# Tuning an antibody against a DUF433 protein

The target is a bacterial DUF433 domain-containing protein: MTLHERIVRDPVICGGQPTFRGTRVLLRTVLGYLAHGERTETLLSDFPTLTEDDVRAAIAFAAASAAEDLPAPPPAPKDLKVA

The starting binder is an antibody Fv: VH: QVQLVQSGAEVKKPGSSVKVSCKASGYILYLRAMHWVRQAPGQGLEWIGYIFLLQGSIEYNQKFKDKATITADESTNTAYMELSSLRSEDTAVYYCARLSLDDHYWGQGTLVTVSS VL: DIQMTQSPSTLSASVGDRVTITCSASSSVKWLHWYQQKPGKAPKLLIYTASKLASGVPARFSGSGSGTEFTLTISSLQPDDFATYYCHQFDVFLTTFGQGTKVEVK

Structure prediction before any mutation:
Amino acid sequence: MTLHERIVRDPVICGGQPTFRGTRVLLRTVLGYLAHGERTETLLSDFPTLTEDDVRAAIAFAAASAAEDLPAPPPAPKDLKVA
Amino acid sequence: QVQLVQSGAEVKKPGSSVKVSCKASGYILYLRAMHWVRQAPGQGLEWIGYIFLLQGSIEYNQKFKDKATITADESTNTAYMELSSLRSEDTAVYYCARLSLDDHYWGQGTLVTVSS
Amino acid sequence: DIQMTQSPSTLSASVGDRVTITCSASSSVKWLHWYQQKPGKAPKLLIYTASKLASGVPARFSGSGSGTEFTLTISSLQPDDFATYYCHQFDVFLTTFGQGTKVEVK
Repeated sequence: MTLHERIVRDPVICGGQPTFRGTRVLLRTVLGYLAHGERTETLLSDFPTLTEDDVRAAIAFAAASAAEDLPAPPPAPKDLKVA
Repeated sequence: QVQLVQSGAEVKKPGSSVKVSCKASGYILYLRAMHWVRQAPGQGLEWIGYIFLLQGSIEYNQKFKDKATITADESTNTAYMELSSLRSEDTAVYYCARLSLDDHYWGQGTLVTVSS
Repeated sequence: DIQMTQSPSTLSASVGDRVTITCSASSSVKWLHWYQQKPGKAPKLLIYTASKLASGVPARFSGSGSGTEFTLTISSLQPDDFATYYCHQFDVFLTTFGQGTKVEVK
């Protein structure tokens, strides 16, 4: 199973939000753990239905999103004086 | 380290409500599910439900859907469970618990006594 | 929903006895734990994932089993072991307890 196949949407699971295949664990939950500095070992103890490959899939998803979907920087203020 | 400290015992009349608190220390409550479990006198453990803020979910045992309301305050790292329309059958010790594969932490329990 | 049934419900034993408690689940359980509980106290984790000892638990406690059938064994009962024991199915989104087995003085 490739990394991108591990993240799925099923309308009857968590309202169709991205989850790890075969679980009710949201993609955002894993990304939230990582963003708060939690170790992979702790994450897998809290969610033992997940594997290390699921954690890698979450990171790969975030990396792909960063390449495509990051917000543009805000426009410069209209009254900004450029020297 | 991880510690769950619950509010003190309560004596309530039938028809009233009670709110039990569970203050977590040693970890961030937002990141993990907090479960509530009760034990009536001389009886076994019954799961009531959980709150899991990061996952964005609150779920209840069907038996308790109309009895219990579980909430949490992220800023105080405290979970709450409110029991409504109390009856004598609701007399029990109520526990909060953080459960994982190999780490289990329980509050000390809160005795709620419902009597006329 | 998984239902878990312990056997026996009550067990009378003497210090030094070998004690065996079973837990049967209505469907396969991946993560089964055993708790010990004494009156007025919160449950204490003894065994996690069917067979692993929790920190500080004496070696006289052991667990075995998989799927739907699990066993907790106390190899030589000590005075401190008179208590109620629960099997517990762990799931972060749902948890279930067996009805308990009380081990009492014969």

The site on the target combines helical residues, including Arg28, Thr29, Tyr33, His36, Ser45 and Asp46, with loop residues such as Arg24 to Leu26, Glu38 and Phe47 to Thr49. Numbering runs sequentially along each chain, not by an antibody scheme. All structures and mutation effects here are computed, not measured.

## Heavy-chain Leu54Ile

Leu54, in CDR-H2, rests against target Thr29, Gly32 and Tyr33, and its backbone hydrogen-bonds to Arg28. Going by predicted binding, is Leu54Ile one to keep or toss?

Result: Keep; predicted binding improves, and this becomes the best design so far. Ile54 retains the backbone bond and packs against target Arg28 and Thr29. Heavy-chain Leu31 and Arg32 now pack against Tyr33, and Ile28 against His36, though Gln55 loses a backbone bond to Arg28. The new shape may let neighbouring loops settle better.

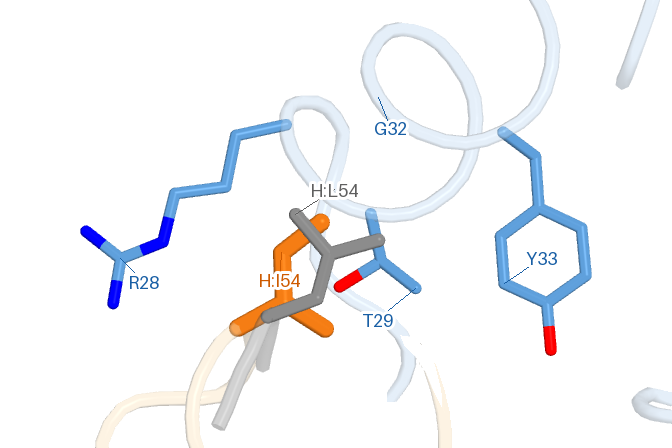
Heavy-chain Leu54Ile beside target Arg28, Thr29, Gly32 and Tyr33, with the old side chain gray, the new one orange and the target blue. The close-ups each come from a single predicted structure, whose polar contacts are dashed; the discussion ignores those that don't recur across predictions.

## Light-chain Val92Ile

Val92, in CDR-L3, touches target Phe47. Is Val92Ile predicted to be a help, a hindrance or neither?

Result: Neither, really, so valine stays. Isoleucine also reaches target Pro48 and Thr49, apparently to little benefit.

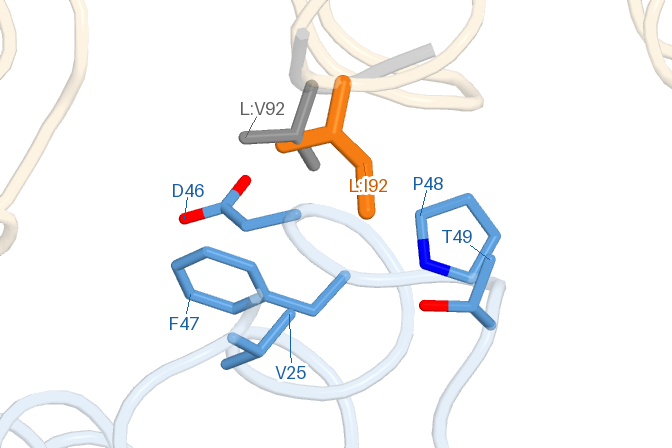
Light-chain Val92Ile near target Phe47, Pro48 and Thr49.

## Heavy-chain Asp102Arg

Asp102, in CDR-H3, hydrogen-bonds to target Ser45. Is Asp102Arg a predicted gain-of-affinity mutation?

Result: Yes, modelled affinity improves, and the mutation is carried forward. Arg102 bonds to Ser45 through its backbone and forms no salt bridge. The charge reversal may simply suit the neighbourhood of acidic target Asp46.

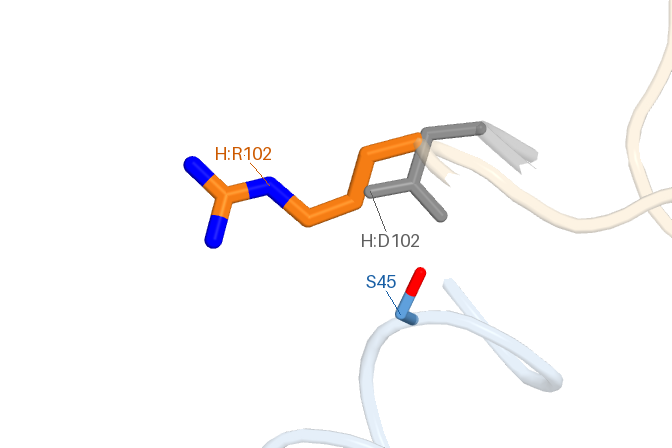
Heavy-chain Asp102Arg beside target Ser45.

## Heavy-chain Gly56Ser

Gly56, in CDR-H2, only grazes target Arg28. Is Gly56Ser expected to make a better binder?

Result: No, it is predicted to be no different, so glycine remains. Serine hydrogen-bonds to Arg28, but such a bond may only replace one with water.

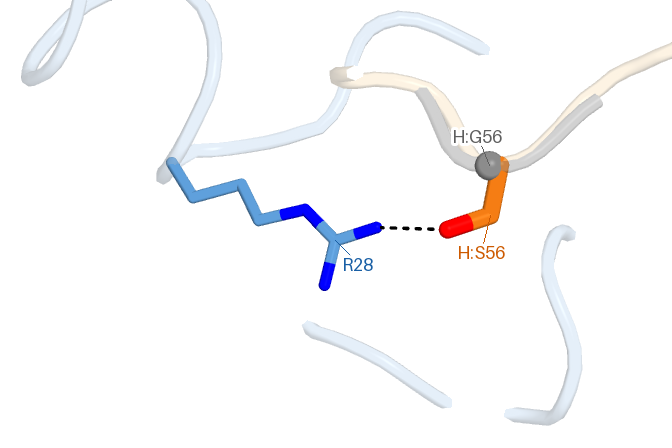
Heavy-chain Gly56Ser beside target Arg28.

## Heavy-chain Arg98Lys and light-chain Phe93Trp

Heavy-chain Arg98 makes slight contact with target Asp46, while light-chain Phe93 lies against target Arg24 and Val25. Suppose Arg98Lys and Phe93Trp were both present. Would the predicted binder be poorer?

Result: No, a better one is predicted, and both are adopted. Lys98 forms a salt bridge with Asp46, and Trp93 covers the same residues with a larger ring. Packing is also gained by heavy-chain Leu31 and Ile54 and light-chain Phe90. Either mutation could be responsible, since neither is tested alone.

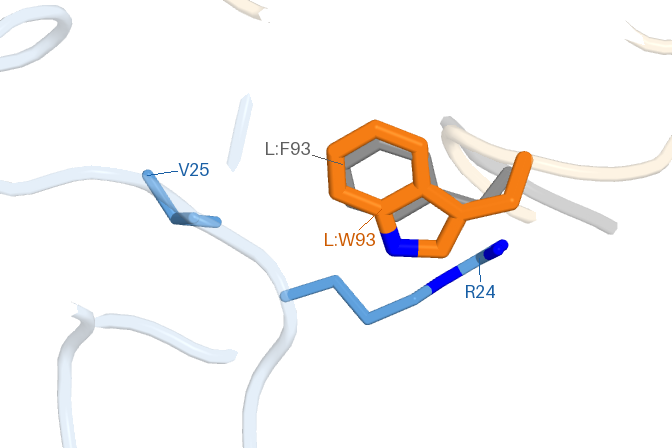
Light-chain Phe93Trp beside target Arg24 and Val25.

## Light-chain Trp31Ile

Trp31, in CDR-L1, covers target Pro48 and Thr49. Keep or toss Trp31Ile, on predicted binding?

Result: Either; modelled binding is about the same, and tryptophan stays. Isoleucine touches Pro48 alone, suggesting that the Thr49 contact is dispensable.

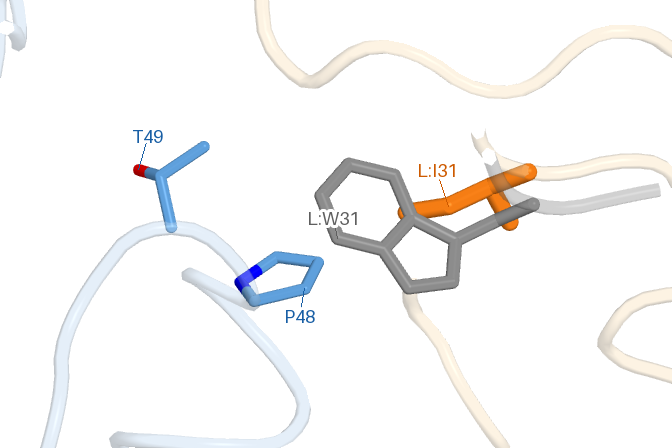
Light-chain Trp31Ile beside target Pro48 and Thr49.

## Heavy-chain Arg32Lys

Arg32, in CDR-H1, packs against target Tyr33 and forms salt bridges with Glu38 and Asp46. What is the predicted verdict on Arg32Lys: help, hindrance or neither?

Result: A predicted help, and it joins the best design so far. Lysine has the same partners, so the contacts do not explain the gain. Its compact charged tip may fit better between the acids.

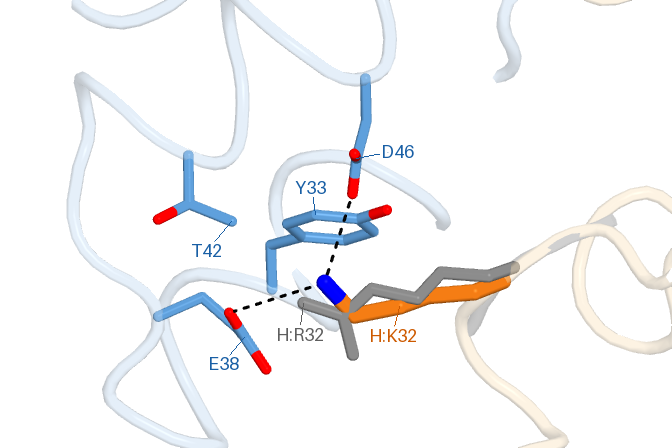
Heavy-chain Arg32Lys among target Tyr33, Glu38, Thr42 and Asp46.

## Heavy-chain Ile54Thr

Ile54 packs against target Arg28 and Thr29, with its backbone bonded to Arg28. Does Ile54Thr raise computed affinity?

Result: No, computed affinity hardly moves, and isoleucine stays. Threonine keeps the backbone bond and Thr29 contact. A new hydrogen bond to Thr29 perhaps offsets the lost Arg28 packing.

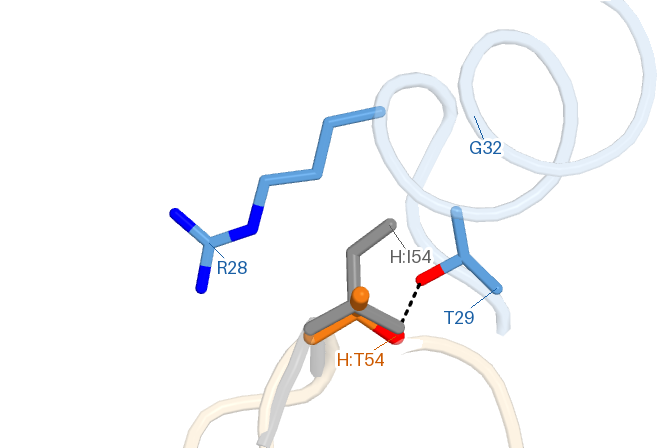
Heavy-chain Ile54Thr near target Arg28, Thr29 and Gly32.

## Heavy-chain Ser100Lys

Ser100, in CDR-H3, hydrogen-bonds to target Ser45 and sits against Asp46. Does Ser100Lys make this a better binder in the prediction?

Result: No, a far worse one is predicted, and it is discarded. Lys100 gains a salt bridge to Asp46 but gives up the Ser45 bond. Heavy-chain Lys98 loses its own bridge to Asp46, and Leu101 loses its backbone bond and packing with Ser45. The long side chain probably dislodges a closely fitted loop.

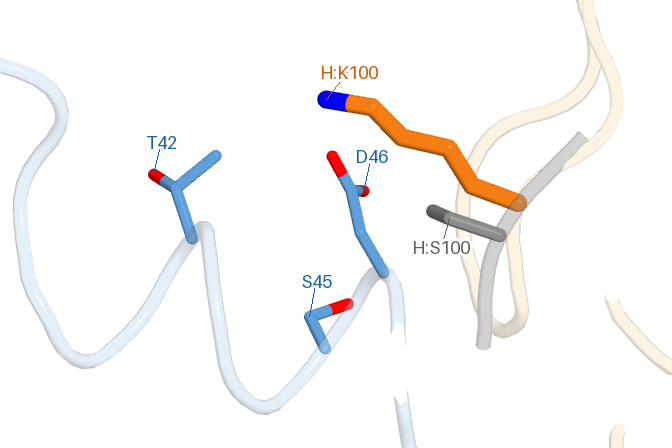
Heavy-chain Ser100Lys near target Thr42, Ser45 and Asp46.

## Heavy-chain Lys32Gln

Lys32 bridges target Glu38 and Asp46 and touches Tyr33. With Lys32Gln present, would predicted binding be poorer?

Result: Yes, far poorer in the prediction, so lysine stays. Neutral glutamine keeps the Tyr33 contact but loses the salt bridges, pointing to positive charge as what matters here.

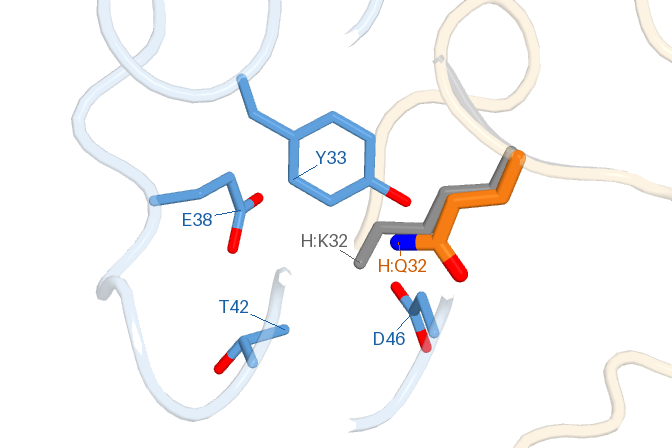
Heavy-chain Lys32Gln among target Tyr33, Glu38, Thr42 and Asp46.

## Heavy-chain Gln55Leu

Gln55, in CDR-H2, hydrogen-bonds to target Thr29 and the backbone of Arg24 and Leu26, and packs against Val25 and Leu26. Judged by predicted binding, is Gln55Leu a keep or a toss?

Result: Toss; predicted binding worsens sharply. Leucine cannot be placed reliably, so its contacts are unknown. It lacks glutamine's side-chain amide, whose hydrogen bonds probably anchor this loop.

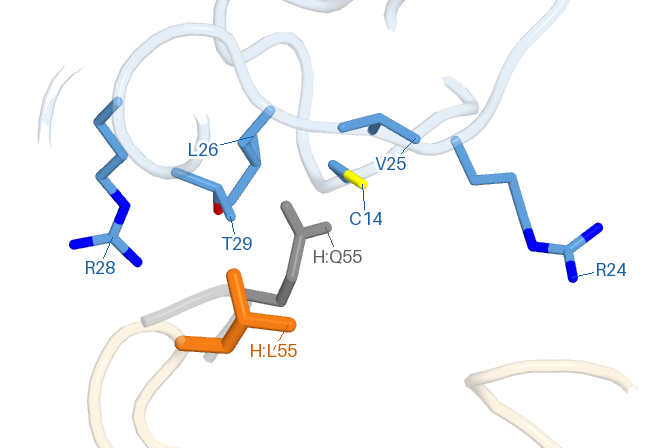
Heavy-chain Gln55Leu near target Arg24, Val25, Leu26 and Thr29.

## Heavy-chain Ile54Ser

Ile54 still lies against target Arg28 and Thr29. Would Ile54Ser be expected to help binding, hinder it or do neither?

Result: Neither, by prediction, and isoleucine is retained. Like threonine, serine keeps the backbone bond to Arg28 and both touches and hydrogen-bonds to Thr29. Hydrophobic bulk seems optional here.

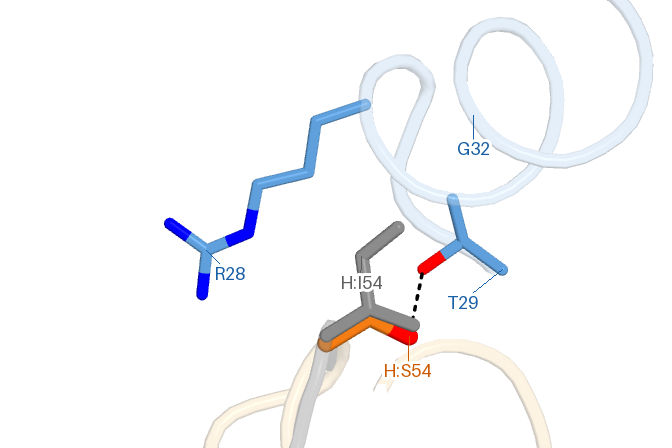
Heavy-chain Ile54Ser near target Arg28, Thr29 and Gly32.

## Light-chain Trp31Val

Trp31 still spans target Pro48 and Thr49. Does Trp31Val bring a gain in modelled affinity?

Result: No, modelled affinity is essentially unchanged, and tryptophan remains. Valine, like isoleucine, touches only Pro48, so a modest nonpolar contact appears sufficient.

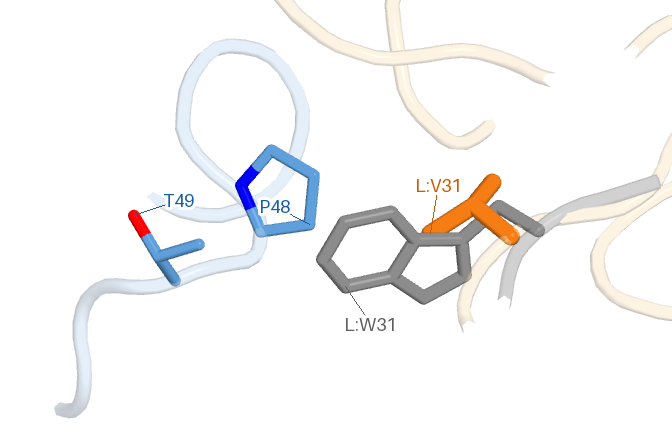
Light-chain Trp31Val beside target Pro48 and Thr49.

## Light-chain Phe90Arg

Phe90, in CDR-L3, packs against target Pro48. Is a better binder predicted with Phe90Arg?

Result: No, a much worse one is predicted, so phenylalanine stays. Arginine loses Pro48 and merely brushes target Asp46. Aromatic rings pack well against proline, and a charge without a firm partner is probably a poor replacement.

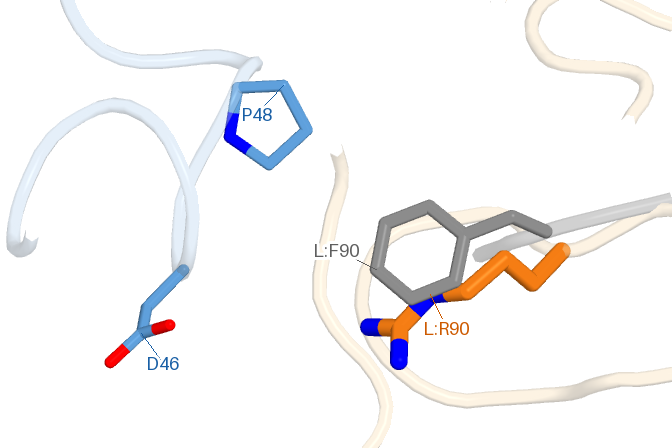
Light-chain Phe90Arg near target Asp46 and Pro48.

## Heavy-chain Ser100Thr

Ser100 bonds to target Ser45 and touches Asp46. Suppose Ser100Thr were present. Would modelled binding suffer?

Result: Yes, modelled binding is poorer, and serine stays. Threonine still touches Asp46 but loses the Ser45 bond. Also gone are the heavy-chain Leu101 backbone bond to Ser45 and the salt bridges from heavy-chain Lys98 to Asp46 and Glu59 to Arg24. Even an extra methyl group seems to crowd this spot.

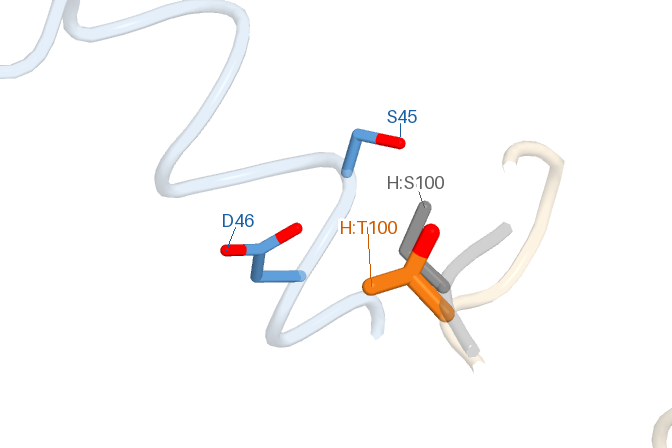
Heavy-chain Ser100Thr beside target Ser45 and Asp46.

## Light-chain Val92Phe

Val92 rests against target Phe47. Does predicted binding say to keep or toss Val92Phe?

Result: Toss; predicted binding worsens. Phenylalanine still touches Phe47, so the contacts offer no explanation. The space may accommodate isoleucine but not a rigid ring.

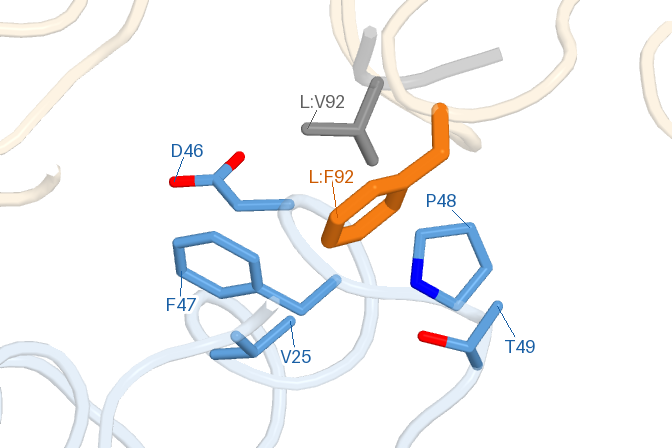
Light-chain Val92Phe near target Val25, Phe47 and Pro48.

## Heavy-chain Leu101Phe

Leu101, in CDR-H3, packs against target Ser45 and Pro48 and shares a backbone-to-backbone hydrogen bond with Ser45. Is Leu101Phe a predicted help, a hindrance or neither?

Result: A predicted hindrance, so leucine stays. Phenylalanine preserves those contacts, but light-chain Phe90 loses Pro48. The larger ring may nudge that neighbour away.

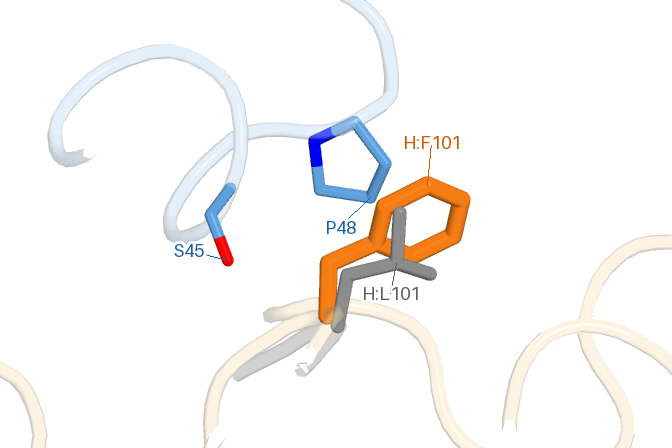
Heavy-chain Leu101Phe beside target Ser45 and Pro48.

## What this target wants

The best design overall carries heavy-chain Arg32Lys, Leu54Ile, Arg98Lys and Asp102Arg, plus light-chain Phe93Trp. It is predicted to bind far better than the starting design, with a confidently modelled interface.

Its sequence is: VH: QVQLVQSGAEVKKPGSSVKVSCKASGYILYLKAMHWVRQAPGQGLEWIGYIFLIQGSIEYNQKFKDKATITADESTNTAYMELSSLRSEDTAVYYCAKLSLRDHYWGQGTLVTVSS VL: DIQMTQSPSTLSASVGDRVTITCSASSSVKWLHWYQQKPGKAPKLLIYTASKLASGVPARFSGSGSGTEFTLTISSLQPDDFATYYCHQFDVWLTTFGQGTKVEVK

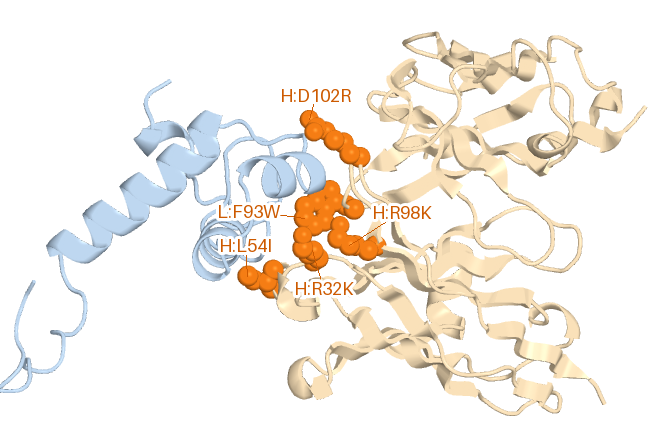
The final complex, with the target pale blue, the binder pale orange and the mutated side chains as orange spheres.

The predictions favor well-placed positive charge near target Glu38 and Asp46, most clearly lysine at heavy-chain 32. Arginine is preferred to aspartate at heavy-chain 102, while heavy-chain Lys98 and light-chain Trp93 are supported only as a pair.

They also favor close polar fits: heavy-chain Gln55 against the target's Arg24 to Leu26 backbone and Thr29, and small heavy-chain Ser100 beside target Ser45. Around target Phe47 and Pro48, they favor nonpolar side chains of suitable size: light-chain Phe90, heavy-chain Leu101, and valine or isoleucine at light-chain 92. Light-chain 31 tolerates smaller nonpolar residues, and heavy-chain 54 accepts isoleucine, threonine or serine.

The predictions argue against neutralizing heavy-chain 32, removing the amide at heavy-chain 55, enlarging heavy-chain 100, putting arginine at light-chain 90, or adding rings at light-chain 92 or heavy-chain 101.